Antibody Fv variants against a YCII-related domain-containing protein

The target is a YCII-related domain-containing protein, or possibly one domain of it, with this sequence: MFIVTVTYTAPLEDVEPLRPAHGDWLKQQIARRTLLVAGRQKALTGGVYLAPQMPVEDLGRLLATDPYVVGGVADHTVTEFTPHLVVPGLEALTVYE

The binder is an antibody Fv, and it starts as: VH: EVQLVQSGAEVKKPGASVKVSCKASGYTFTDHNIHWVRQAPGQGLEWIGGIIFSIDKAVYRRKFQGRVTMTADTSTSTVYMELSSLRSEDTAVYYCARQIDPFAFDVWGQGTLVTVSS VL: DVQVTQSPSSLSASVGDRVTITCRSSQDNEDKIRQLLFSWYLHKPGKAPQLLIYEAKKRASGVPDRFSGSGSGTDFTLTISSLQPEDFATYYCMQSSYSRGTFGQGTKVEIK

In silico complex, binder last:
Amino acid sequence: MFIVTVTYTAPLEDVEPLRPAHGDWLKQQIARRTLLVAGRQKALTGGVYLAPQMPVEDLGRLLATDPYVVGGVADHTVTEFTPHLVVPGLEALTVYE
Amino acid sequence: EVQLVQSGAEVKKPGASVKVSCKASGYTFTDHNIHWVRQAPGQGLEWIGGIIFSIDKAVYRRKFQGRVTMTADTSTSTVYMELSSLRSEDTAVYYCARQIDPFAFDVWGQGTLVTVSS
Amino acid sequence: DVQVTQSPSSLSASVGDRVTITCRSSQDNEDKIRQLLFSWYLHKPGKAPQLLIYEAKKRASGVPDRFSGSGSGTDFTLTISSLQPEDFATYYCMQSSYSRGTFGQGTKVEIK
């Protein structure tokens, strides 16, 4: 699985005009299940996505379409991990090869 | 056949503006972002900025911010780059280029020579 | 902004030689994804630049198989396995940060 940390690289006044496009993009990824969770950081410094297991190249192509990064107001950093332990009901998050 | 065809050479005085056009054909115009790259005499390639259709905005290299404007006319499949407050160091060949995802330039215009001289 | 340092700035070689050009990017914390954002171009005087390699290692359509790209992390390499007379050109790498591109300084390849 992947944790995607989104960090704003521009003032919030430059981010806000892109928020409608970014919101639509997130809704598409949630509907397609290419992202499982998306949320804002409480300090208003960016956001966090949780992505399911996929080829890392596919994640890279997906993230390259994020309106915040194509608009130049945010950067992504990506951490890959293997979920060894999940709560009952979240077994679908386990990695498969 | 995918093509990008640019407007002709320009000669300008310092302090003027120049507007270069780039007409796209052979593909769905808004499926690919269009960028501008220049090469000054004796220098390398320099990315200037690009039009990003998914967000309906242009993105510029910081050193050109405030002097460059990039626009698109979807009815004519044409992009424009306008560079203002021209200086002699803006003398260059200017290229438009089509982006393929995630980020590379697969089709280039023929180039437009802009000469800035007193 | 991503910074890219290309080396050498120029080289002279004979037809049939193996040629290697290297670029170093300032960013390394997403090297597998960074490879998707890396490309190589050929530029001859009086002509538009031509895409050679995209996604670090994929040849563009019509590019001969003597051209290959490799690399990971911050270091990327273009190799010409057997230099031909038509390969006299200046070569550029480009690293992007999704919406922005940064070219290396260029490598002029001169045939002896």
């Amino acid at each position: 699985m992947f944790i995607v940390t989104v960090t704003y690289t521009a003032p919030l006044e430059d981010v806000e005009p892109l928020r409608p496009a970014h919101g639509d993009w997130l809704k598409q990824q949630i509907a397609r299940r290419t992202l499982l969770v998306a949320g804002r950081q409480k300090a208003l410094t960016g956001g966090v996505y949780l992505a399911p297991q996929m080829p890392v190249e596919d994640l890279g192509r997906l993230l390259a379409t994020d309106p915040y990064v194509v608009g130049g107001v945010a950067d992504h950093t990506v951490t890959e991990f293997t979920p060894h332990l999940v709560v009952p009901g979240l077994e679908a998050l386990t990695v498969y090869e | 056949e995918v093509q990008l065809v640019q407007s002709g050479a320009e000669v300008k005085k310092p302090g003027a503006s120049v507007k270069v056009s780039c007409k796209a054909s052979g593909y769905t115009f808004t499926d690919h972002n269009i960028h501008w790259v220049r090469q000054a005499p004796g220098q390398g390639l320099e990315w200037i900025g690009g039009i990003i259709f998914s967000i309906d905005k242009a993105v510029y290299r910081r050193k050109f911010q405030g002097r460059v404007t990039m626009t698109a006319d979807t009815s004519t499949s044409t992009v424009y780059m306008e560079l203002s407050s021209l200086r002699s160091e803006d003398t260059a060949v200017y290229y438009c280029a089509r982006q393929i995802d995630p980020f590379a330039f697969d089709v280039w215009g023929q180039g437009t020579l802009v000469t800035v001289s007193s | 902004d991503v910074q890219v340092t290309q080396s050498p700035s120029s080289l002279s070689a004979s037809v049939g030689d193996r040629v290697t050009i290297t670029c170093r990017s300032s960013q390394d914390n997403e090297d597998k994804i960074r490879q998707l954002l890396f490309s190589w171009y050929l530029h001859k005087p009086g002509k538009a630049p031509q895409l050679l390699i995209y996604e670090a290692k994929k040849r563009a359509s019509g590019v001969p198989d003597r051209f290959s790209g490799s690399g990971s992390g911050t270091d990327f390499t273009l190799t010409i396995s057997s230099l031909q007379p038509e390969d006299f050109a200046t070569y550029y790498c480009m690293q992007s940060s999704y919406s922005r591109g940064t070219f290396g300084q260029g490598t002029k390849v001169e045939i002896k």

Numbering runs sequentially along each chain and follows no antibody scheme. Binder residues are marked heavy or light, and all others belong to the target. The site is mostly helical, taking in L18 and much of the stretch from V56 to G71. It extends to loop residues such as G72 and to strand residues including F2, H76 and V78.

All structures and binding changes here are computed, and none is measured experimentally. Each round makes one substitution in the working design, meaning the best variant so far, and is judged against it.

Round 1. Heavy I52L is predicted to impair binding. In the working design this CDR-H2 isoleucine rests against target V70, while the leucine variant cannot be placed reliably. The two side chains have the same size and similar hydrophobicity, so the position of the branch may be what matters. The isoleucine stays.

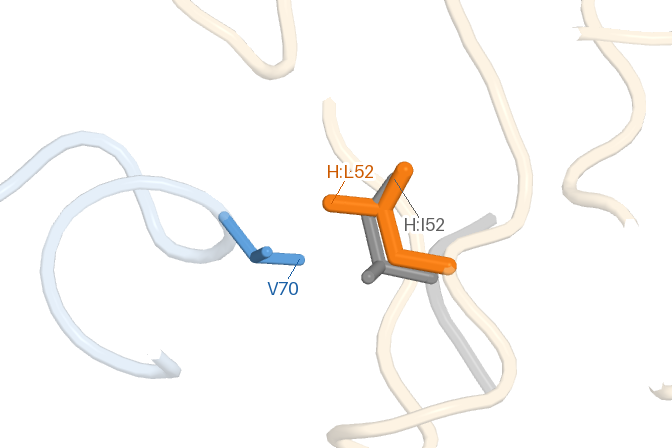
Heavy I52L beside target V70, with the old side chain in gray, the new one in orange and the target in blue. Here and below, any dashes link polar atoms that lie close in one sampled model; the text goes by what most predictions agree on, which may be fewer bonds.

Round 2. Light S99M is computed to be strongly unfavorable and is dropped. The serine, in CDR-L3, hydrogen bonds to the backbone of target V69 and V70 and also packs against V70. The variant's binding geometry is uncertain, but methionine has no hydroxyl and is much longer, which probably suits it poorly to a place so near the target's main chain.

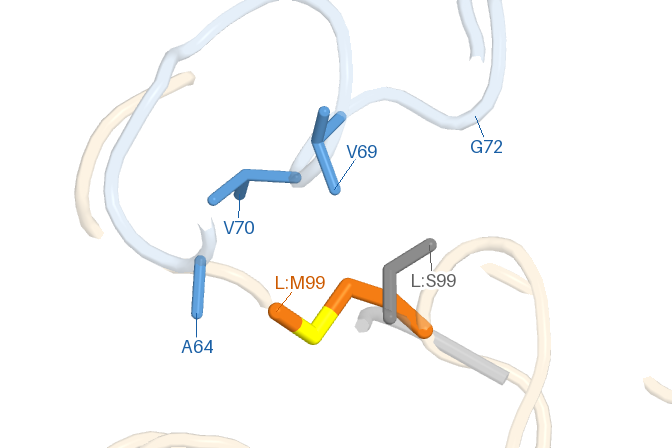
Light S99M with target A64, V69, V70 and G72.

Round 3. With light L36G, the modelled interaction gets much weaker. This CDR-L1 leucine lies across target E57 and G60, where the glycine leaves the helix surface open to a side chain from the binder. No dependable structure emerges for the variant. Glycine would remove that packing and could also loosen the loop, so the leucine is retained.

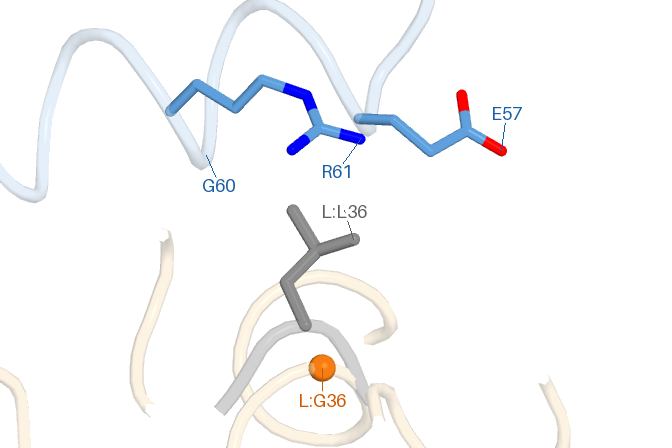
Light L36G with target E57, G60 and R61.

Round 4. The predicted effect of heavy K57I is negative. The lysine, in CDR-H2, packs against target L18, presumably through its aliphatic stem. Isoleucine might seem a natural partner for a leucine, but it is shorter and stiffer and may lack the reach. This is tentative because the variant's placement is unclear. The working design is unchanged.

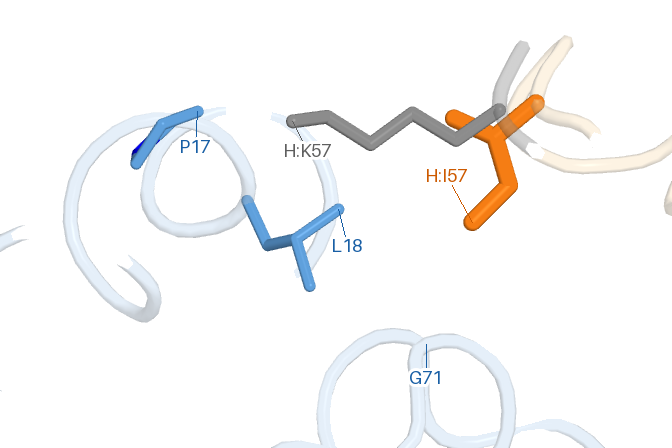
Heavy K57I with target P17, L18 and G71.

Round 5. Computed binding goes down with light Y98R, and the tyrosine is kept. From CDR-L3 it covers target A64 and V69, a small nonpolar patch suited to an aromatic ring. Arginine would bring a flexible, charged group to that patch. That is a plausible cause of the loss, though the variant complex is too uncertain to show it.

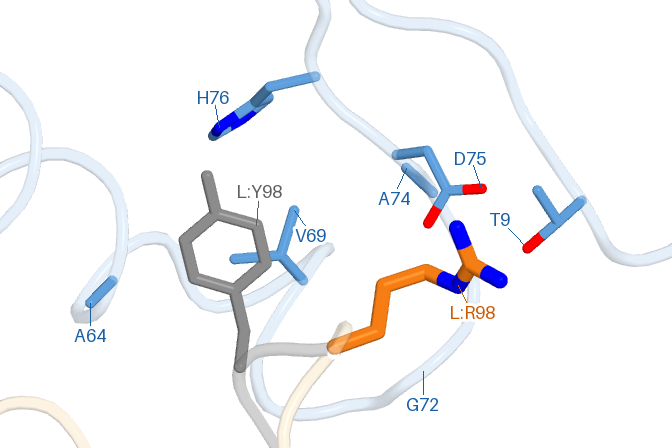
Light Y98R, overlaid on the preceding design's pose, with target residues including A64, V69, G72 and H76.

Round 6. Light S97N is predicted to improve binding. Serine and asparagine alike only graze target V69 from this CDR-L3 position, and the one change elsewhere is that light S99 loses its hydrogen bond to the V70 backbone. The contacts do not explain the gain, although an effect on loop shape is possible. Light N97 enters the working design.

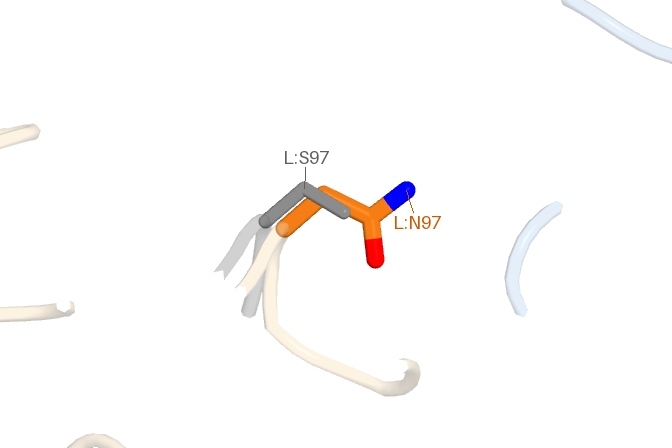
Light S97N, with no target residue near enough to be drawn.

Round 7. With light E30L, the modelled interaction gets stronger. The glutamate in CDR-L1 has no consistent contact with the target, whereas leucine settles against F2, V56 and V78. In CDR-L3, light Y98 also gains a hydrogen bond to the backbone of target G60 and packing against L63. The likely benefit is that leucine covers a hydrophobic patch where a carboxylate would be costly to bury. Light L30 is carried forward alongside light N97.

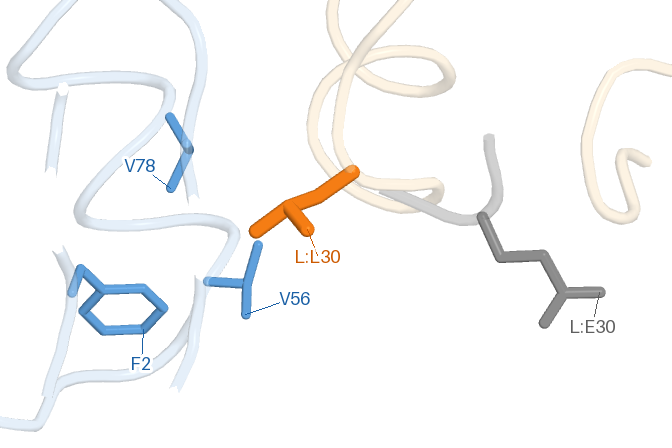
Light E30L, with both binders overlaid in the variant's pose, beside target F2, V56 and V78.

Round 8. Heavy V59A has a strongly negative predicted effect. The CDR-H2 valine sits against target G71, and the shorter alanine makes no lasting contact. The light chain's contacts also change: light L30 loses V56 and V78, and light L36 loses R61. Meanwhile light I33 gains packing against target L59, and light R34 and light S99 gain hydrogen bonds to the backbone of H76 and V70, respectively. These gains evidently do not compensate. The valine may help seat the whole Fv, and it stays.

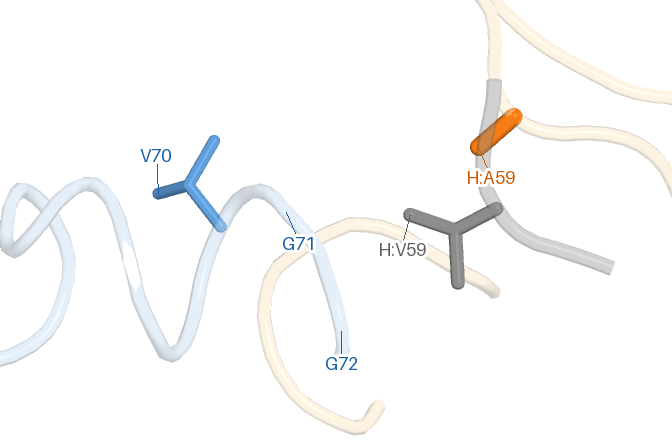
Heavy V59A with target V70, G71 and G72.

Round 9. Computed binding goes down sharply with light E55Q. The glutamate, in CDR-L2, forms a salt bridge with target R61. Glutamine keeps nearly the same shape without the charge, so the result points to electrostatics, even though the variant has no trustworthy pose. Light K58 also lies near R61, and removing the acid may leave their repulsion less well offset. The glutamate is retained.

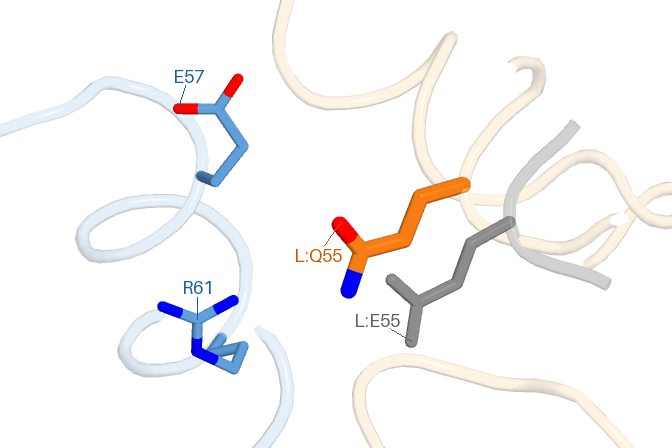
Light E55Q with target E57 and R61.

Round 10. Light I33Y is predicted to impair binding severely and is set aside. In the working design this CDR-L1 isoleucine fits against target V56 and G60. The variant cannot be positioned with confidence. A reasonable inference is that a large ring with a polar tip does not fit where the compact isoleucine meets the helix.

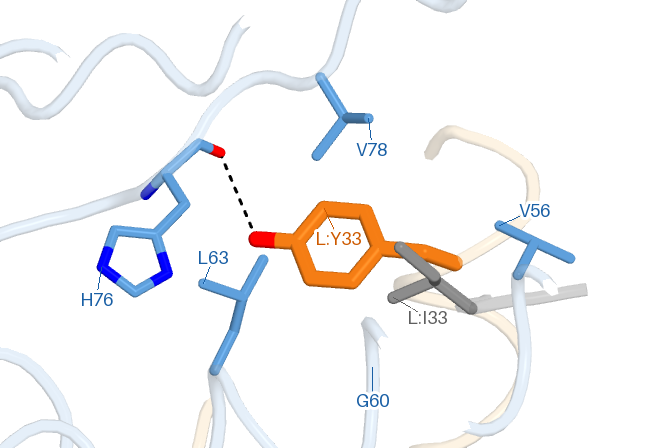
Light I33Y with target V56, G60, L63, H76 and V78.

Round 11. Light S99M, now tried with light N97 and light L30 present, is again computed to be strongly unfavorable. Here the serine hydrogen bonds to the V69 backbone and packs against V70, and methionine once more leaves the complex ill defined. The serine appears to matter even without its earlier bond to the V70 backbone, and it remains.

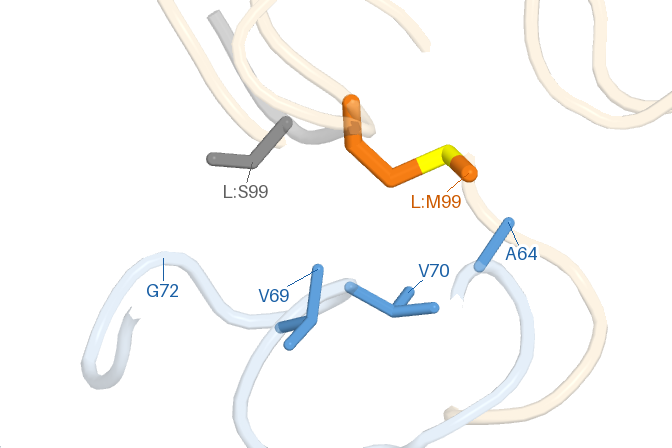
Light S99M beside target A64, V69, V70 and G72.

Round 12. Light L36G is also repeated in the current working design, and the modelled interaction gets much weaker. The leucine now touches target R61 as well as E57 and G60, while the glycine variant again lacks a reliable placement. The substitutions adopted since round 3 do not appear to make this packing dispensable, and the leucine stays.

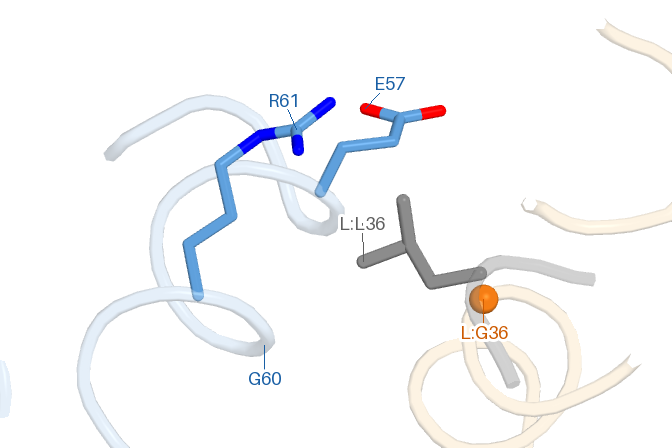
Light L36G beside target E57, G60 and R61.

Round 13. The predicted effect of light I33F is strongly negative, so the isoleucine is kept. What becomes of its packing against target V56 and G60 is unclear, since the variant's pose is uncertain. Phenylalanine lacks the hydroxyl of tyrosine, which suggests that polarity alone does not account for round 10 and that ring size or shape contributes.

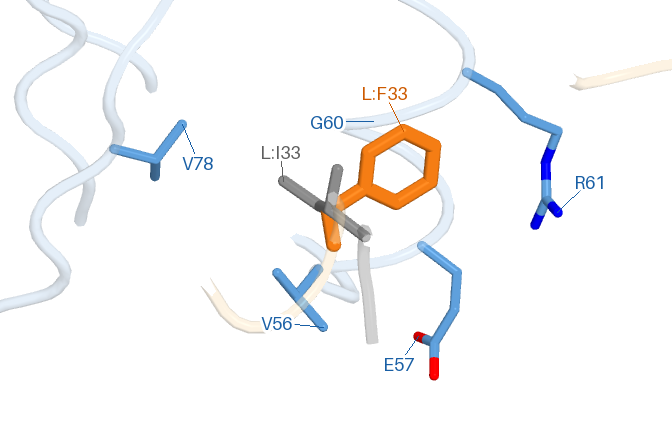
Light I33F with target V56, E57, G60, R61 and V78.

Round 14. Computed binding goes down steeply with light S99T. Threonine still packs against target V70, but despite its hydroxyl it does not make the serine's hydrogen bond to the V69 backbone. Heavy V59 loses G71, which heavy I55 picks up, light Y98 loses L63, and light R100 loses its hydrogen bond to the G72 backbone. Taken with the methionine results, this suggests that the position needs a hydroxyl and has little room for even an extra methyl. The serine is retained.

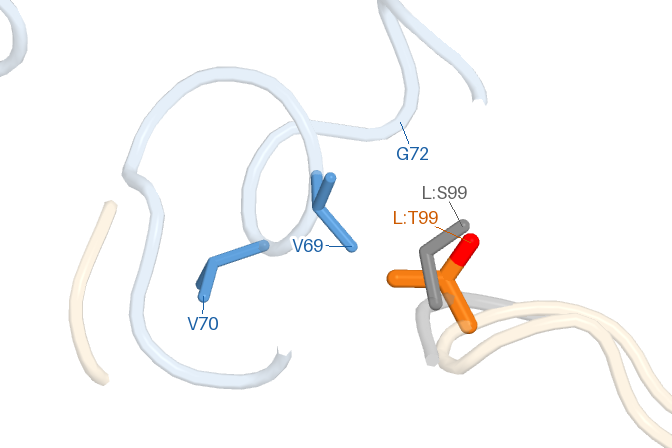
Light S99T with target V69, V70 and G72.

Round 15. Light N29T is computed to be favorable. The asparagine, in CDR-L1, only brushes target H76 and V78, and threonine has no persistent contact at all. Direct contacts therefore offer no explanation. A beta-branched residue might steady the loop next to light L30, but that is conjecture. Light T29 joins the working design.

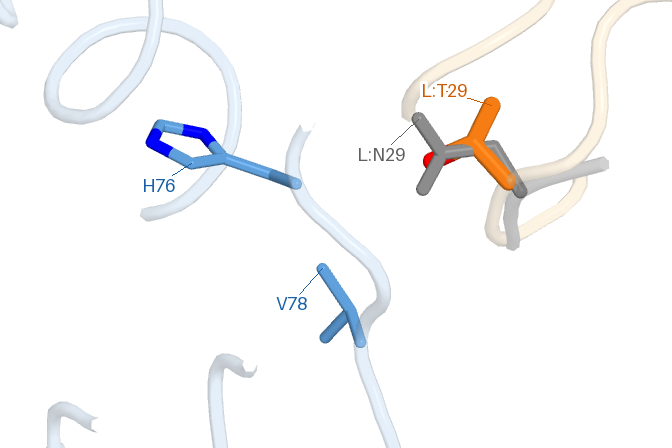
Light N29T with target H76 and V78.

Round 16. Light I33L is predicted to impair binding greatly and is not adopted. Leucine keeps the contact with target V56 but touches V78 in place of G60. Nearby, light L30 loses V56 and light K32 loses its packing against E57. Since size and hydrophobicity hardly change, the branching of isoleucine probably matters both for meeting the helix and for accommodating its neighbors.

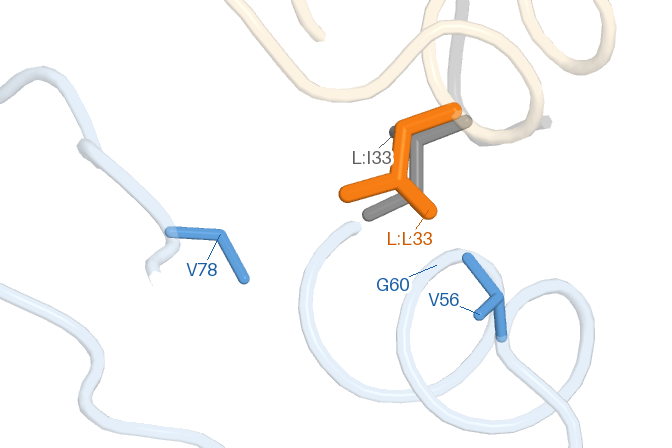
Light I33L with target V56, G60 and V78.

Round 17. With light I33R, the modelled interaction gets far weaker. Arginine keeps target G60, gives up V56, and reaches H76 and V78, hydrogen bonding to the H76 backbone. The Fv moves on the target. Light S99 regains its bond to the V70 backbone, but heavy V59 loses G71 and light L30 loses F2 and V56. The new polar contacts seem to come at the expense of more useful packing, and the isoleucine stays.

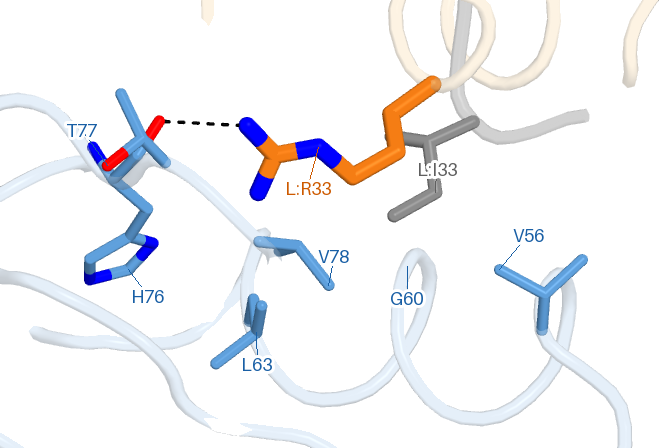
Light I33R with target V56, G60, L63, H76, T77 and V78.

The best design of the series carries light N29T, light E30L and light S97N: VH: EVQLVQSGAEVKKPGASVKVSCKASGYTFTDHNIHWVRQAPGQGLEWIGGIIFSIDKAVYRRKFQGRVTMTADTSTSTVYMELSSLRSEDTAVYYCARQIDPFAFDVWGQGTLVTVSS VL: DVQVTQSPSSLSASVGDRVTITCRSSQDTLDKIRQLLFSWYLHKPGKAPQLLIYEAKKRASGVPDRFSGSGSGTDFTLTISSLQPEDFATYYCMQSNYSRGTFGQGTKVEIK

Its predicted binding is much stronger than that of the starting design, and its interface is modelled with moderate confidence.

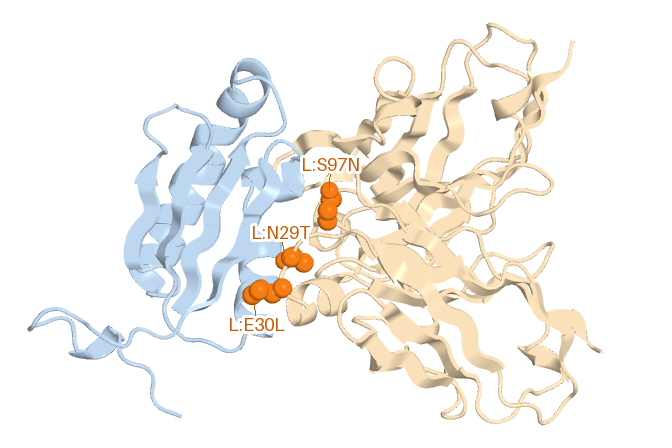
The whole final complex, with the target in pale blue, the binder in pale orange and the side chains that differ from the start as orange spheres.

For this target, the predictions favor closely fitted aliphatic side chains in CDR-L1. These are leucine at light 30 over F2, V56 and V78, isoleucine at light 33 against V56 and G60, and leucine at light 36 across E57, G60 and R61. In CDR-H2 they favor isoleucine at heavy 52 against V70 and valine at heavy 59 against G71. Heavy I55 also covers L18, P67 and V70, though no round tests it. Lysine is preferred to isoleucine at heavy 57 in the starting design, but is not among the final contacts.

In CDR-L3, the predictions favor tyrosine at light 98, lying over G60, L63, A64 and V69, and a small serine at light 99 to hydrogen bond to the V69 backbone. In CDR-L2 they favor a negative charge at light 55, opposite R61. The final model also has light K32 in a salt bridge with E57 and light R100 bonded to the G72 backbone, both untested. Threonine at light 29 and asparagine at light 97 are preferred for reasons the contacts leave open.

The changes to avoid, on these predictions, are shortening the side chains that cover target G60 and G71, neutralizing the partner of R61, putting arginine at light 98 and enlarging light 99. Similar chemistry is no guarantee of a fit: leucine is computed to be unfavorable in place of isoleucine at both heavy 52 and light 33, and at light 33 the aromatic and charged replacements are strongly disfavored too.